Antibody mutants against an excisionase family DNA binding protein from Prosthecobacter

Target sequence: MPTTDHPIVPTQSDVLLAQKSYRILGKLSEGRDAPMGIKIGGQEVEIPGVLCGILFDALAKVAEGKGVALKSIEEEVSPQEAAELLNVSRPFAARLFDEGAFPSRKVGSHRRALASEVIAYKEREKQARLKALEELAAYDQSLNLGIQ

Starting antibody Fv (chains H: and L:, each numbered sequentially; target residues carry no prefix): VH: QVQLTESGPGLVAPSQSLSITCTVSGFSLTIYAMHWVRQPPGKGLEWLVVIWGYDGTSYNSALKSRLSISKDNSKSQVFLKMNSLQTDDTAMYYCARKSGMDYWGQGTTLTVSS VL: DIELTQSPATLSVTPGDSVSLSCRASQSVDDNLHWYQQKSHESPRLLIKYIDELESGIPSRFSGSGSGTDFTLSINSVETEDFGMYFCQQSDDSPYTFGGGTKLEIK

Folding the sequences together gives this model.
């Protein structure tokens, strides 16, 4: 059975099943983060929407033939753990703690922040980046049409 | 380099609303937390609210129903609004950055008087 | 809300004396305790962050100590420019409250 740190490497049959499942769930779901119900042995189980997004991501990766691993995170994270969540250098993550990008506190020599707050920062940065790209694309289209 | 400057109305009648602006330079509001702190004449410091780099907020619970904070990262401005002003809201209002507030503005005086 | 109680309320000293200012929290704030100085008609100035970290540009005669709920700001050999108000503040949990302050005045 897989663990949080042990990747699952799909077989060919896993890839084919993931491709099918990904298509079917994409058509049936209310959105990637909407809760869904499943039925196992006559029992109905509702899956929280936050886990449904993980399921969609895992199916997409396996459908591409890629391995997957599940890693849990603690409620609070250090700058090193935040750097991993944000995919940035440890010094940059440490600055985010120190400058107040999200709430943080100090316990002894260690800085801590809620993982949820770090993830909220990540999402805000992603949305800001997407918005900037949309604005640049709109500007480029106005130039390409010769309107300016 | 780093500068913070508050601006506000100065004198306001009771029951009206306060709107004050902190304009900053030398650093990014997308990273640095910004706080509002007030000081009634001859009294101590009272923390009001923080807006974090990610736009989340935390309010002094005693004042939360009357306070609102927002910011415009592109204009480097932080805004404080306070409704239903009373005379005991008369104070110097400061903005300051990050925990362990290393830079403070000069403050802007609010007088609530009829 | 975390209450910070500063004592004494007023401390009268002669330049050259060494002094200690107390700040007591109603519950543990871990290391999230900061000290500010405020002179007449000026904005507060950060002296010490996180109990004992001296802010850049602050004279080494200032130091901080303590843990959890009991904290001390120490000034070795007080100078005339040190007279004014001193506030502690916690940043452990919102609201990020200040102490009532200690007035350091010339005797």
């Amino acid at each position: 059975m897989p663990t949080t740190d042990h990747p699952i490497v799909p077989t060919q049959s896993d890839v084919l099943l993931a491709q099918k499942s990904y298509r079917i769930l994409g058509k049936l779901s209310e959105g990637r983060d909407a809760p869904m119900g499943i039925k196992i042995g006559g029992q109905e189980v509702e899956i929280p929407g936050v886990l449904c997004g993980i399921l969609f991501d895992a199916l997409a990766k396996v459908a591409e033939g890629k391995g997957v691993a599940l890693k849990s995170i603690e409620e609070e994270v250090s700058p090193q753990e935040a750097a991993e969540l944000l995919n940035v250098s440890r010094p940059f993550a440490a600055r985010l703690f120190d400058e107040g990008a999200f709430p943080s506190r100090k316990v002894g020599s260690h800085r801590r922040a809620l993982a949820s707050e770090v993830i909220a920062y990540k999402e805000r940065e992603k949305q800001a980046r997407l918005k900037a790209l949309e604005e640049l694309a709109a500007y480029d289209q106005s130039l390409n049409l010769g309107i300016q | 380099q780093v500068q913070l400057t508050e601006s506000g109305p100065g004198l306001v009648a009771p029951s009206q609303s306060l709107s004050i602006t902190c304009t900053v330079s030398g650093f990014s509001l997308t990273i640095y937390a910004m706080h509002w702190v007030r000081q009634p004449p001859g009294k101590g410091l009272e923390w009001l609210v923080v807006i974090w780099g990610y736009d989340g907020t935390s309010y002094n619970s005693a004042l939360k129903s009357r306070l609102s904070i927002s910011k415009d990262n592109s204009k480097s401005q932080v805004f404080l609004k306070m409704n239903s002003l009373q005379t005991d809201d008369t104070a110097m209002y400061y903005c300051a950055r990050k925990s362990g507030m290393d830079y403070w503005g000069q403050g802007t005086t609010l007088t609530v008087s009829s | 809300d975390i209450e910070l109680t500063q004592s004494p309320a007023t401390l009268s000293v002669t330049p050259g004396d060494s002094v200690s200012l107390s700040c007591r929290a109603s519950q543990s704030v871990d290391d999230n305790l900061h000290w500010y100085q405020q002179k007449s008609h000026e904005s507060p100035r950060l002296l010490i962050k996180y109990i004992d970290e001296l802010e850049s540009g602050i004279p080494s005669r200032f130091s901080g100590s303590g843990s959890g709920t009991d904290f001390t700001l120490s000034i070795n050999s007080v100078e005339t420019e040190d007279f004014g108000m001193y506030f502690c503040q916690q940043s452990d949990d919102s609201p990020y409250t200040f102490g009532g302050g200690t007035k350091l005045e010339i005797k």

All structures and binding effects here are computed, not measured.

1. Problem: How does the CDR-H2 mutant H:Y54P/H:D55Y compare with the starting design? Solution: It underperforms badly in silico, with no reliable pose. H:Y54 normally packs against F102, P103, A120 and Y121 and hydrogen-bonds to E117 and the A101 backbone, while H:D55 forms a salt bridge with R124. Proline lacks both the aromatic ring and a backbone NH, and tyrosine lacks aspartate's charge, so either change could be responsible. The start remains the working design.

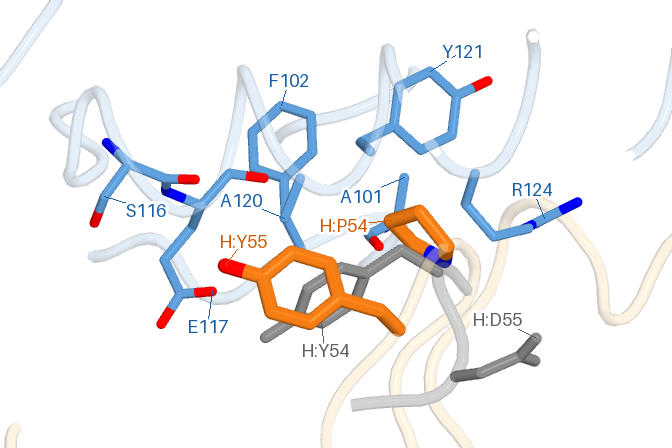
H:Y54P/H:D55Y overlaid on the earlier pose near F102, Y121 and R124, with old side chains gray, new ones orange and target residues blue. Here and below, any dashes link polar atoms that lie close in one sampled model; the description keeps to bonds found in a majority of the models.

2. Problem: What does H:Y32R/L:E53G, in CDR-H1 and CDR-L2, do? Solution: The mutant falls far short in silico and cannot be placed confidently. H:Y32 packs against E99 and hydrogen-bonds to it, and L:E53 pairs with K106. Arginine might seem a good partner for E99, but it may fit poorly here, and glycine gives up the salt bridge.

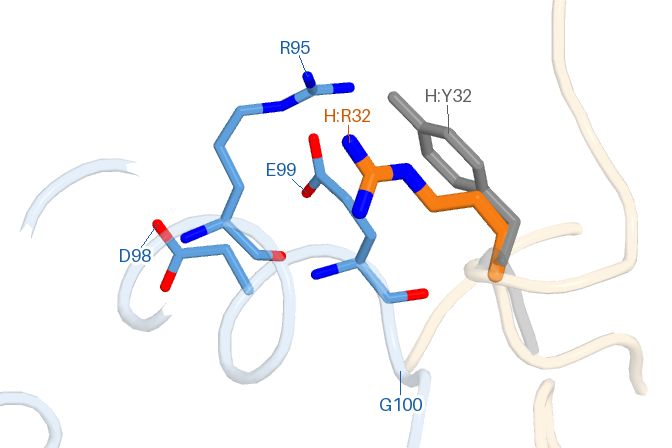
H:Y32R overlaid on the earlier pose near R95, D98 and E99.

3. Problem: How does H:I31V/H:K98R, in CDR-H1 and CDR-H3, fare? Solution: It underperforms in silico. H:R98 retains lysine's packing and salt bridge with E99. H:V31 still touches E99 and bonds to the A101 backbone, but no longer reaches L96. That lost hydrophobic contact is a plausible cause, although the arginine may also contribute.

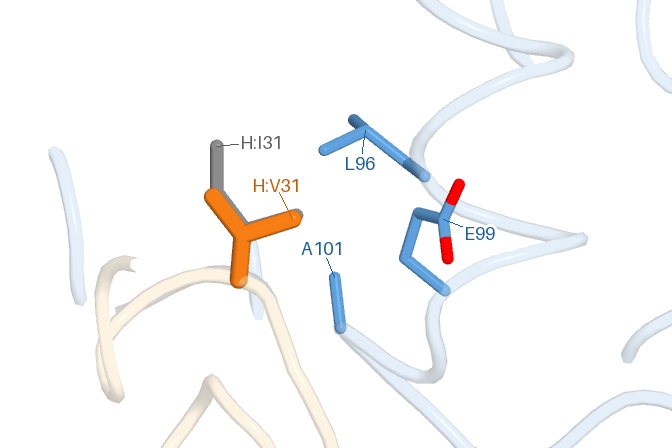
H:I31V with L96, E99 and A101.

4. Problem: What is the effect of H:G53I in CDR-H2? Solution: This mutation underperforms by a wide margin in silico, leaving no dependable pose. H:G53 makes backbone hydrogen bonds with G100 and A101, in a target loop. Such a close approach probably depends on glycine's small size and conformational freedom, and branched isoleucine offers neither.

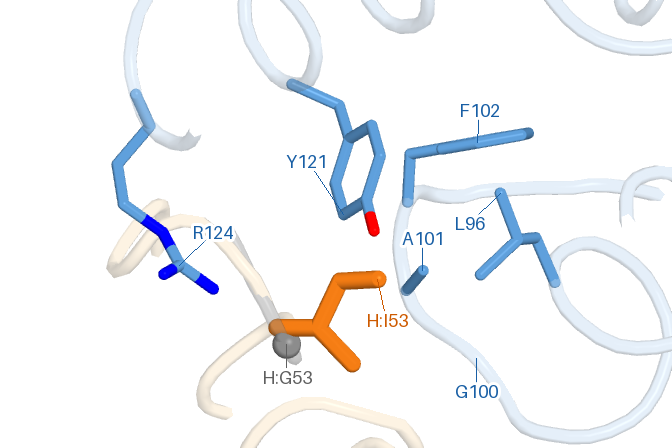
H:G53I overlaid on the earlier pose near G100, A101 and Y121.

5. Problem: How does the CDR-H1 pair H:T30Y/H:Y32R perform? Solution: In silico it heavily underperforms, and its placement is uncertain. H:T30 only grazes Y121, so it has little contact to lose, though tyrosine adds considerable bulk. H:Y32R again replaces a partner of E99. Its presence in mutant 2 makes it a suspect, but neither mutant isolates it.

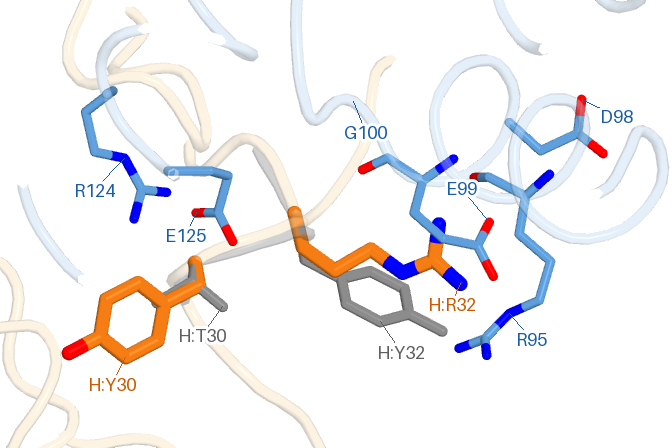
H:T30Y/H:Y32R overlaid on the earlier pose near E99, R124 and E125.

6. Problem: What follows from H:W52Y/L:N32E, in CDR-H2 and CDR-L1? Solution: The pair underperforms severely in silico, and no convincing complex emerges. H:W52 lies against G100, F102 and P103, where tyrosine would offer a smaller ring. L:N32 packs against R105 and K106 and hydrogen-bonds to the K106 backbone. Glutamate complements their charge, but it is longer and lacks asparagine's amide donor.

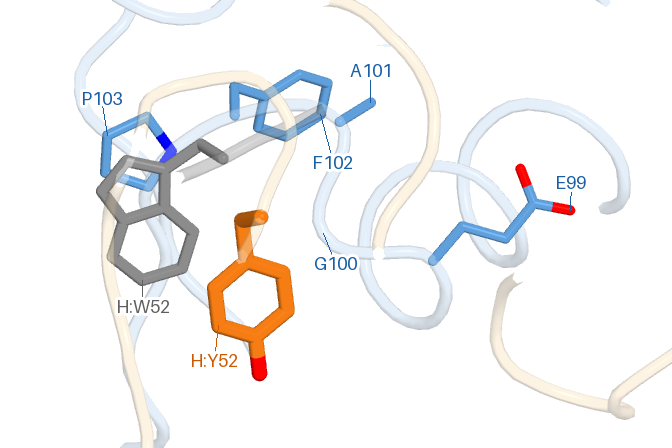
H:W52Y with G100, F102 and P103.

7. Problem: Does L:D93T in CDR-L3 change anything? Solution: It outperforms the working design in silico. Neither aspartate nor threonine touches the target consistently, so contacts do not explain the gain. An indirect effect on loop shape or charge is possible. L:D93T is carried forward.

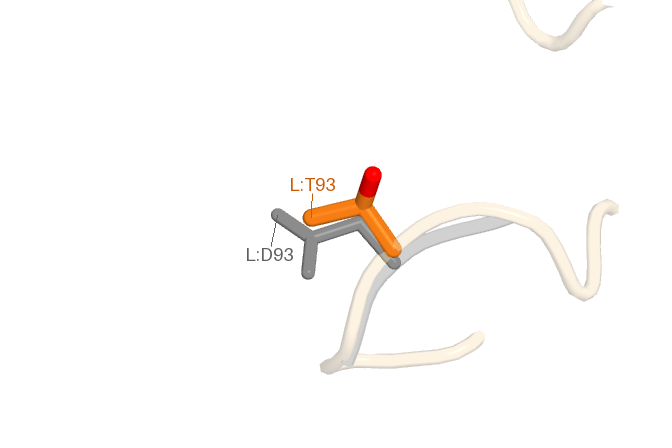
L:D93T, with no target residue close enough to draw.

8. Problem: How does H:W52Y/L:D31N compare with the working design? Solution: It greatly underperforms in silico, with no trustworthy pose. The smaller ring at H:52 may again cover G100, F102 and P103 less well. In CDR-L1, L:D31 packs against K106 and G108 and hydrogen-bonds to the G108 backbone. Asparagine keeps its shape but removes a negative charge beside the lysine, so either mutation could matter.

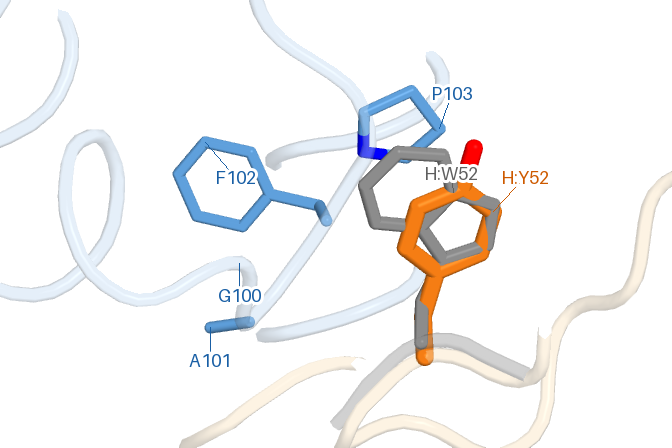
H:W52Y overlaid on the earlier pose near G100, F102 and P103.

9. Problem: What happens with L:N32Y? Solution: The mutant underperforms sharply in silico and finds no settled position. Asparagine sits against R105 and K106, on a target strand, and bonds to the K106 backbone. Tyrosine probably cannot reproduce that short-range geometry, and this time no other mutation shares the blame.

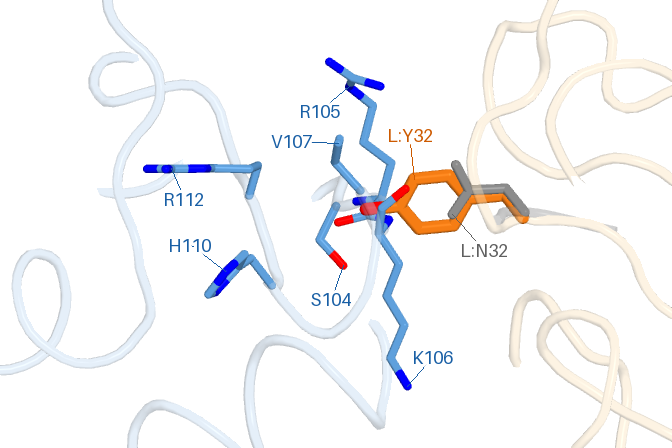
L:N32Y overlaid on the earlier pose near R105, K106 and V107.

10. Problem: What is the result of H:D55E/L:N32S? Solution: It too underperforms by far in silico, without a credible pose. Glutamate keeps the charge that H:D55 presents to R124 but shifts it outward, while serine may be too short to reach the K106 backbone. Longer, bulkier and smaller replacements for L:N32 have all appeared in poor mutants, suggesting a need for asparagine's particular fit.

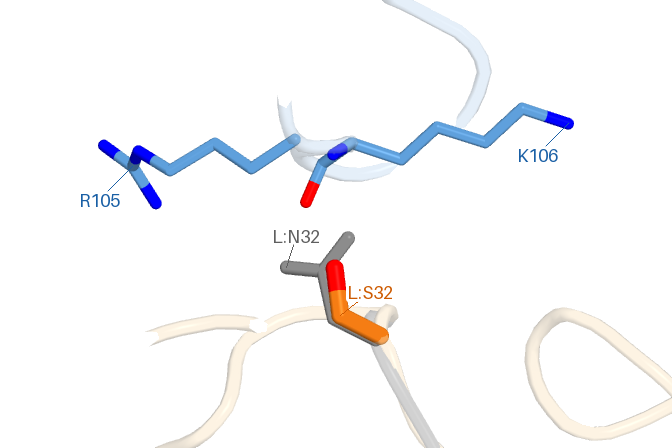
L:N32S overlaid on the earlier pose near R105 and K106.

11. Problem: How does H:G53A/H:Y54R fare? Solution: In silico it underperforms drastically, and the binding mode is unresolved. Even a methyl group at H:53 may disturb the backbone pairing with G100 and A101. Arginine at H:54 could in principle pair with E117, but it removes the ring that packs against F102, P103, A120 and Y121 and brings positive charge near R124.

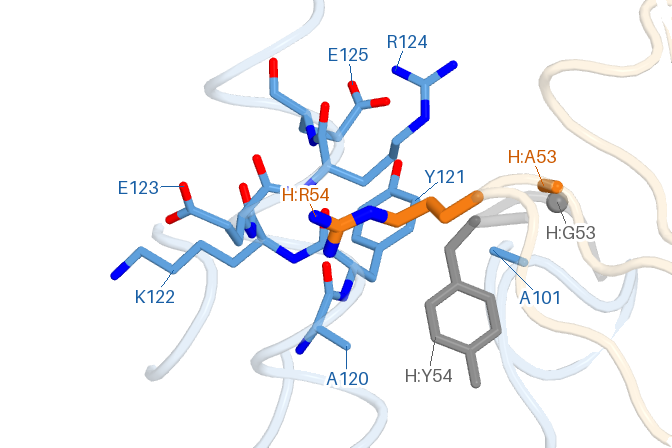
H:G53A/H:Y54R overlaid on the earlier pose near A101, Y121 and R124.

12. Problem: What does H:Y32T/H:S99N, in CDR-H1 and CDR-H3, do? Solution: It outperforms the working design by a large margin in silico. H:T32 keeps the hydrogen bond to E99 without tyrosine's packing, so a small hydroxyl side chain appears sufficient. H:N99, like serine, makes no stable target contact, while H:Y54 gains packing against E117. The loops may settle more favorably, but the contacts explain little of the gain and neither mutation is isolated. Both join the working design.

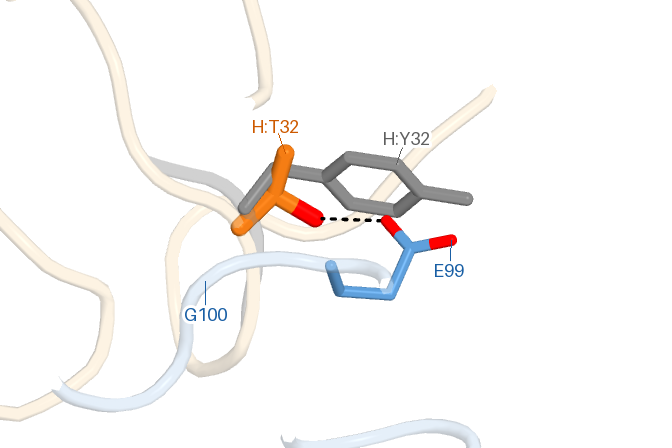
H:Y32T with E99 and G100.

13. Problem: How does H:G100V/L:D92F, in CDR-H3 and CDR-L3, perform? Solution: This mutant outperforms the working design in silico. L:F92 trades aspartate's salt bridge with R105 for packing against that arginine and a hydrogen bond from its own backbone. H:V100, like glycine, has no lasting target contact, but neighboring H:N99 now bonds to the backbones of F97, D98 and S104, perhaps because valine reshapes the loop. These gains seem to outweigh the further loss of the L:D30 salt bridge with R105 and the L:D31 hydrogen bond to G108. The pair is kept, with no way to divide the credit.

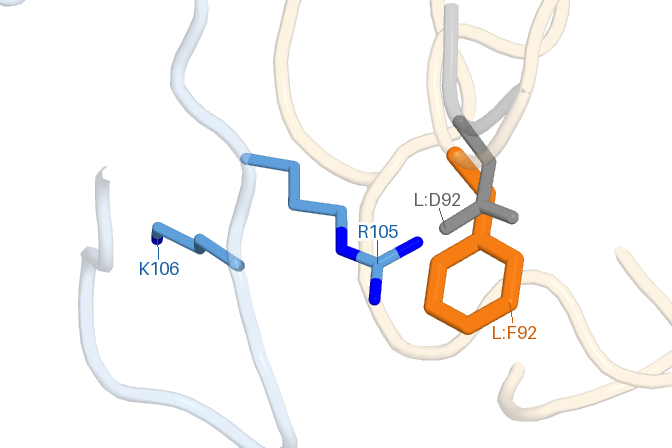
L:D92F with R105 and K106.

14. Problem: What is the effect of H:Y54F/L:D30P? Solution: It substantially underperforms in silico. H:F54 preserves tyrosine's packing and its backbone bond with A101, but without the hydroxyl it loses the hydrogen bond to E117. In CDR-L1, L:D30 bonds to the G108 backbone in the working design, whereas proline merely brushes K106. Either polar loss could be costly, as could proline's constraint on the loop.

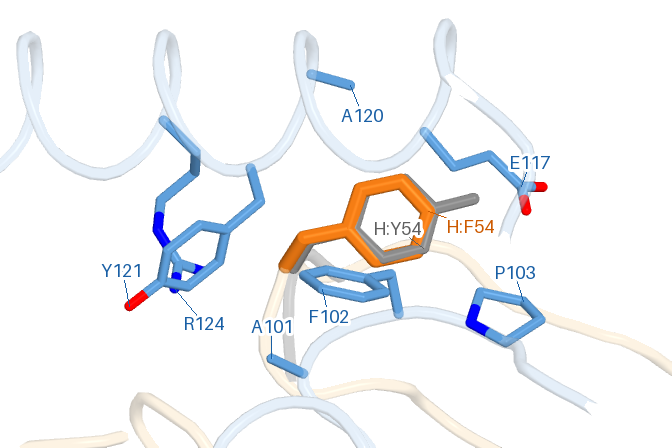
H:Y54F with F102, P103, E117 and Y121.

15. Problem: How does H:A33I in CDR-H1 compare? Solution: The mutant underperforms dramatically in silico, with no well-defined pose. H:A33 rests against G100 and makes backbone hydrogen bonds with E99 and G100. Isoleucine probably needs more room than this close pairing allows.

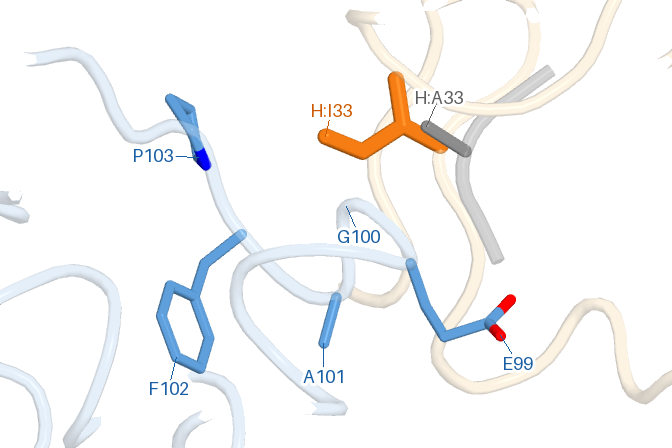
H:A33I overlaid on the earlier pose near E99, G100 and A101.

16. Problem: What follows from H:W52Y/H:G53D? Solution: It underperforms by a long way in silico. H:Y52 still touches F102 and P103 but shifts from G100 to A101. H:D53 gains a salt bridge with R124 and packing against Y121 and R124, and H:N99 gains a bond to the F102 backbone. However, the backbone bonds from H:53 to G100 and A101 and from H:Y54 to A101 vanish, as do the contacts of H:T30 with R124 and H:I31 with Y121. The new charge pair apparently cannot make up for the disrupted backbone pairing.

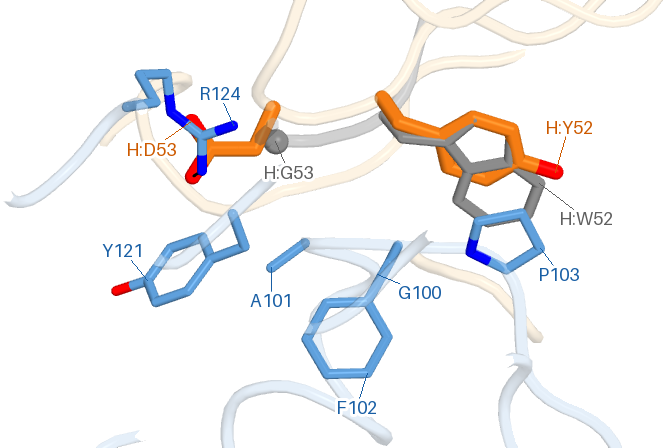
H:W52Y/H:G53D with G100, F102, P103 and R124.

17. Problem: How does H:G53N/H:Y54Q fare? Solution: In silico it strongly underperforms. H:N53 hydrogen-bonds to R124 and the A101 backbone and touches Y121, but lacks glycine's backbone pairing. H:Q54 retains none of tyrosine's contacts. H:I31 picks up R95 and loses Y121, while H:T30 loses its bond to R124 and H:A33 its backbone bond to G100. The damage thus seems to spread from CDR-H2 into CDR-H1.

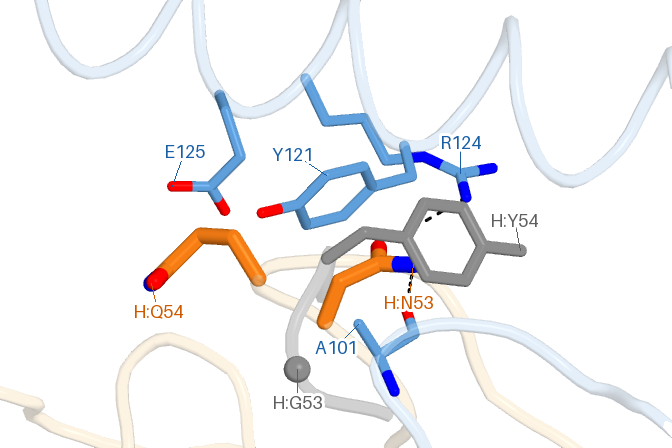
H:G53N/H:Y54Q near A101, Y121 and R124, with the old binder overlaid on the new pose.

The best design is mutant 13, which carries H:Y32T/H:S99N/H:G100V/L:D92F/L:D93T. It far outperforms the start in silico, and its interface is predicted with confidence.

Final sequence: VH: QVQLTESGPGLVAPSQSLSITCTVSGFSLTITAMHWVRQPPGKGLEWLVVIWGYDGTSYNSALKSRLSISKDNSKSQVFLKMNSLQTDDTAMYYCARKNVMDYWGQGTTLTVSS VL: DIELTQSPATLSVTPGDSVSLSCRASQSVDDNLHWYQQKSHESPRLLIKYIDELESGIPSRFSGSGSGTDFTLSINSVETEDFGMYFCQQSFTSPYTFGGGTKLEIK

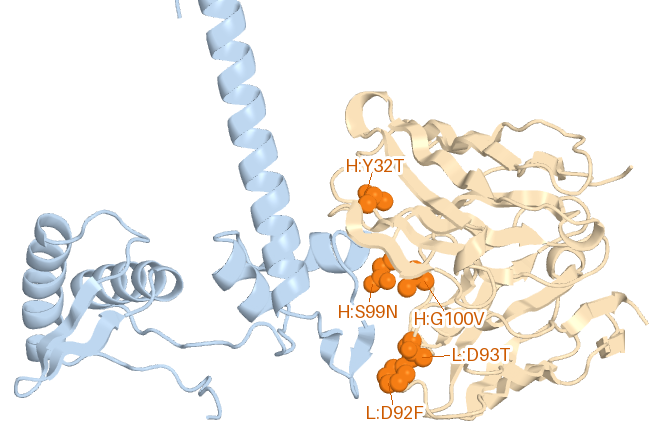
The final complex, with the target pale blue, the binder pale orange and side chains that differ from the start as orange spheres.

The predictions favor a binder whose backbone pairs closely with the target from E99 to A101, using alanine at H:33 and glycine at H:53. Around this core they favor isoleucine at H:31 against L96, tryptophan at H:52 against F102 and P103, and tyrosine at H:54, whose ring reaches A120 and Y121 and whose hydroxyl meets E117.

The favored polar partners are threonine at H:32 and lysine at H:98 for E99, aspartate at H:55 for R124, and asparagine at H:99 for the backbone at F97, D98 and S104. On the light chain, L:N32 bonds to the K106 backbone, L:D31, L:Y50 and L:E53 meet K106, and L:D30 bonds to G108. R105 accepts aromatic packing from L:F92 in place of a salt bridge. H:V100 and L:T93 belong to the favored design without contacting the target steadily.

The predictions most directly discourage bulk at H:33, H:53 and L:32, where single mutations are enough to lose a reliable pose. Replacing H:W52, H:Y54 or H:D55, or placing arginine at H:32, also looks unfavorable, though that evidence comes only from paired mutations.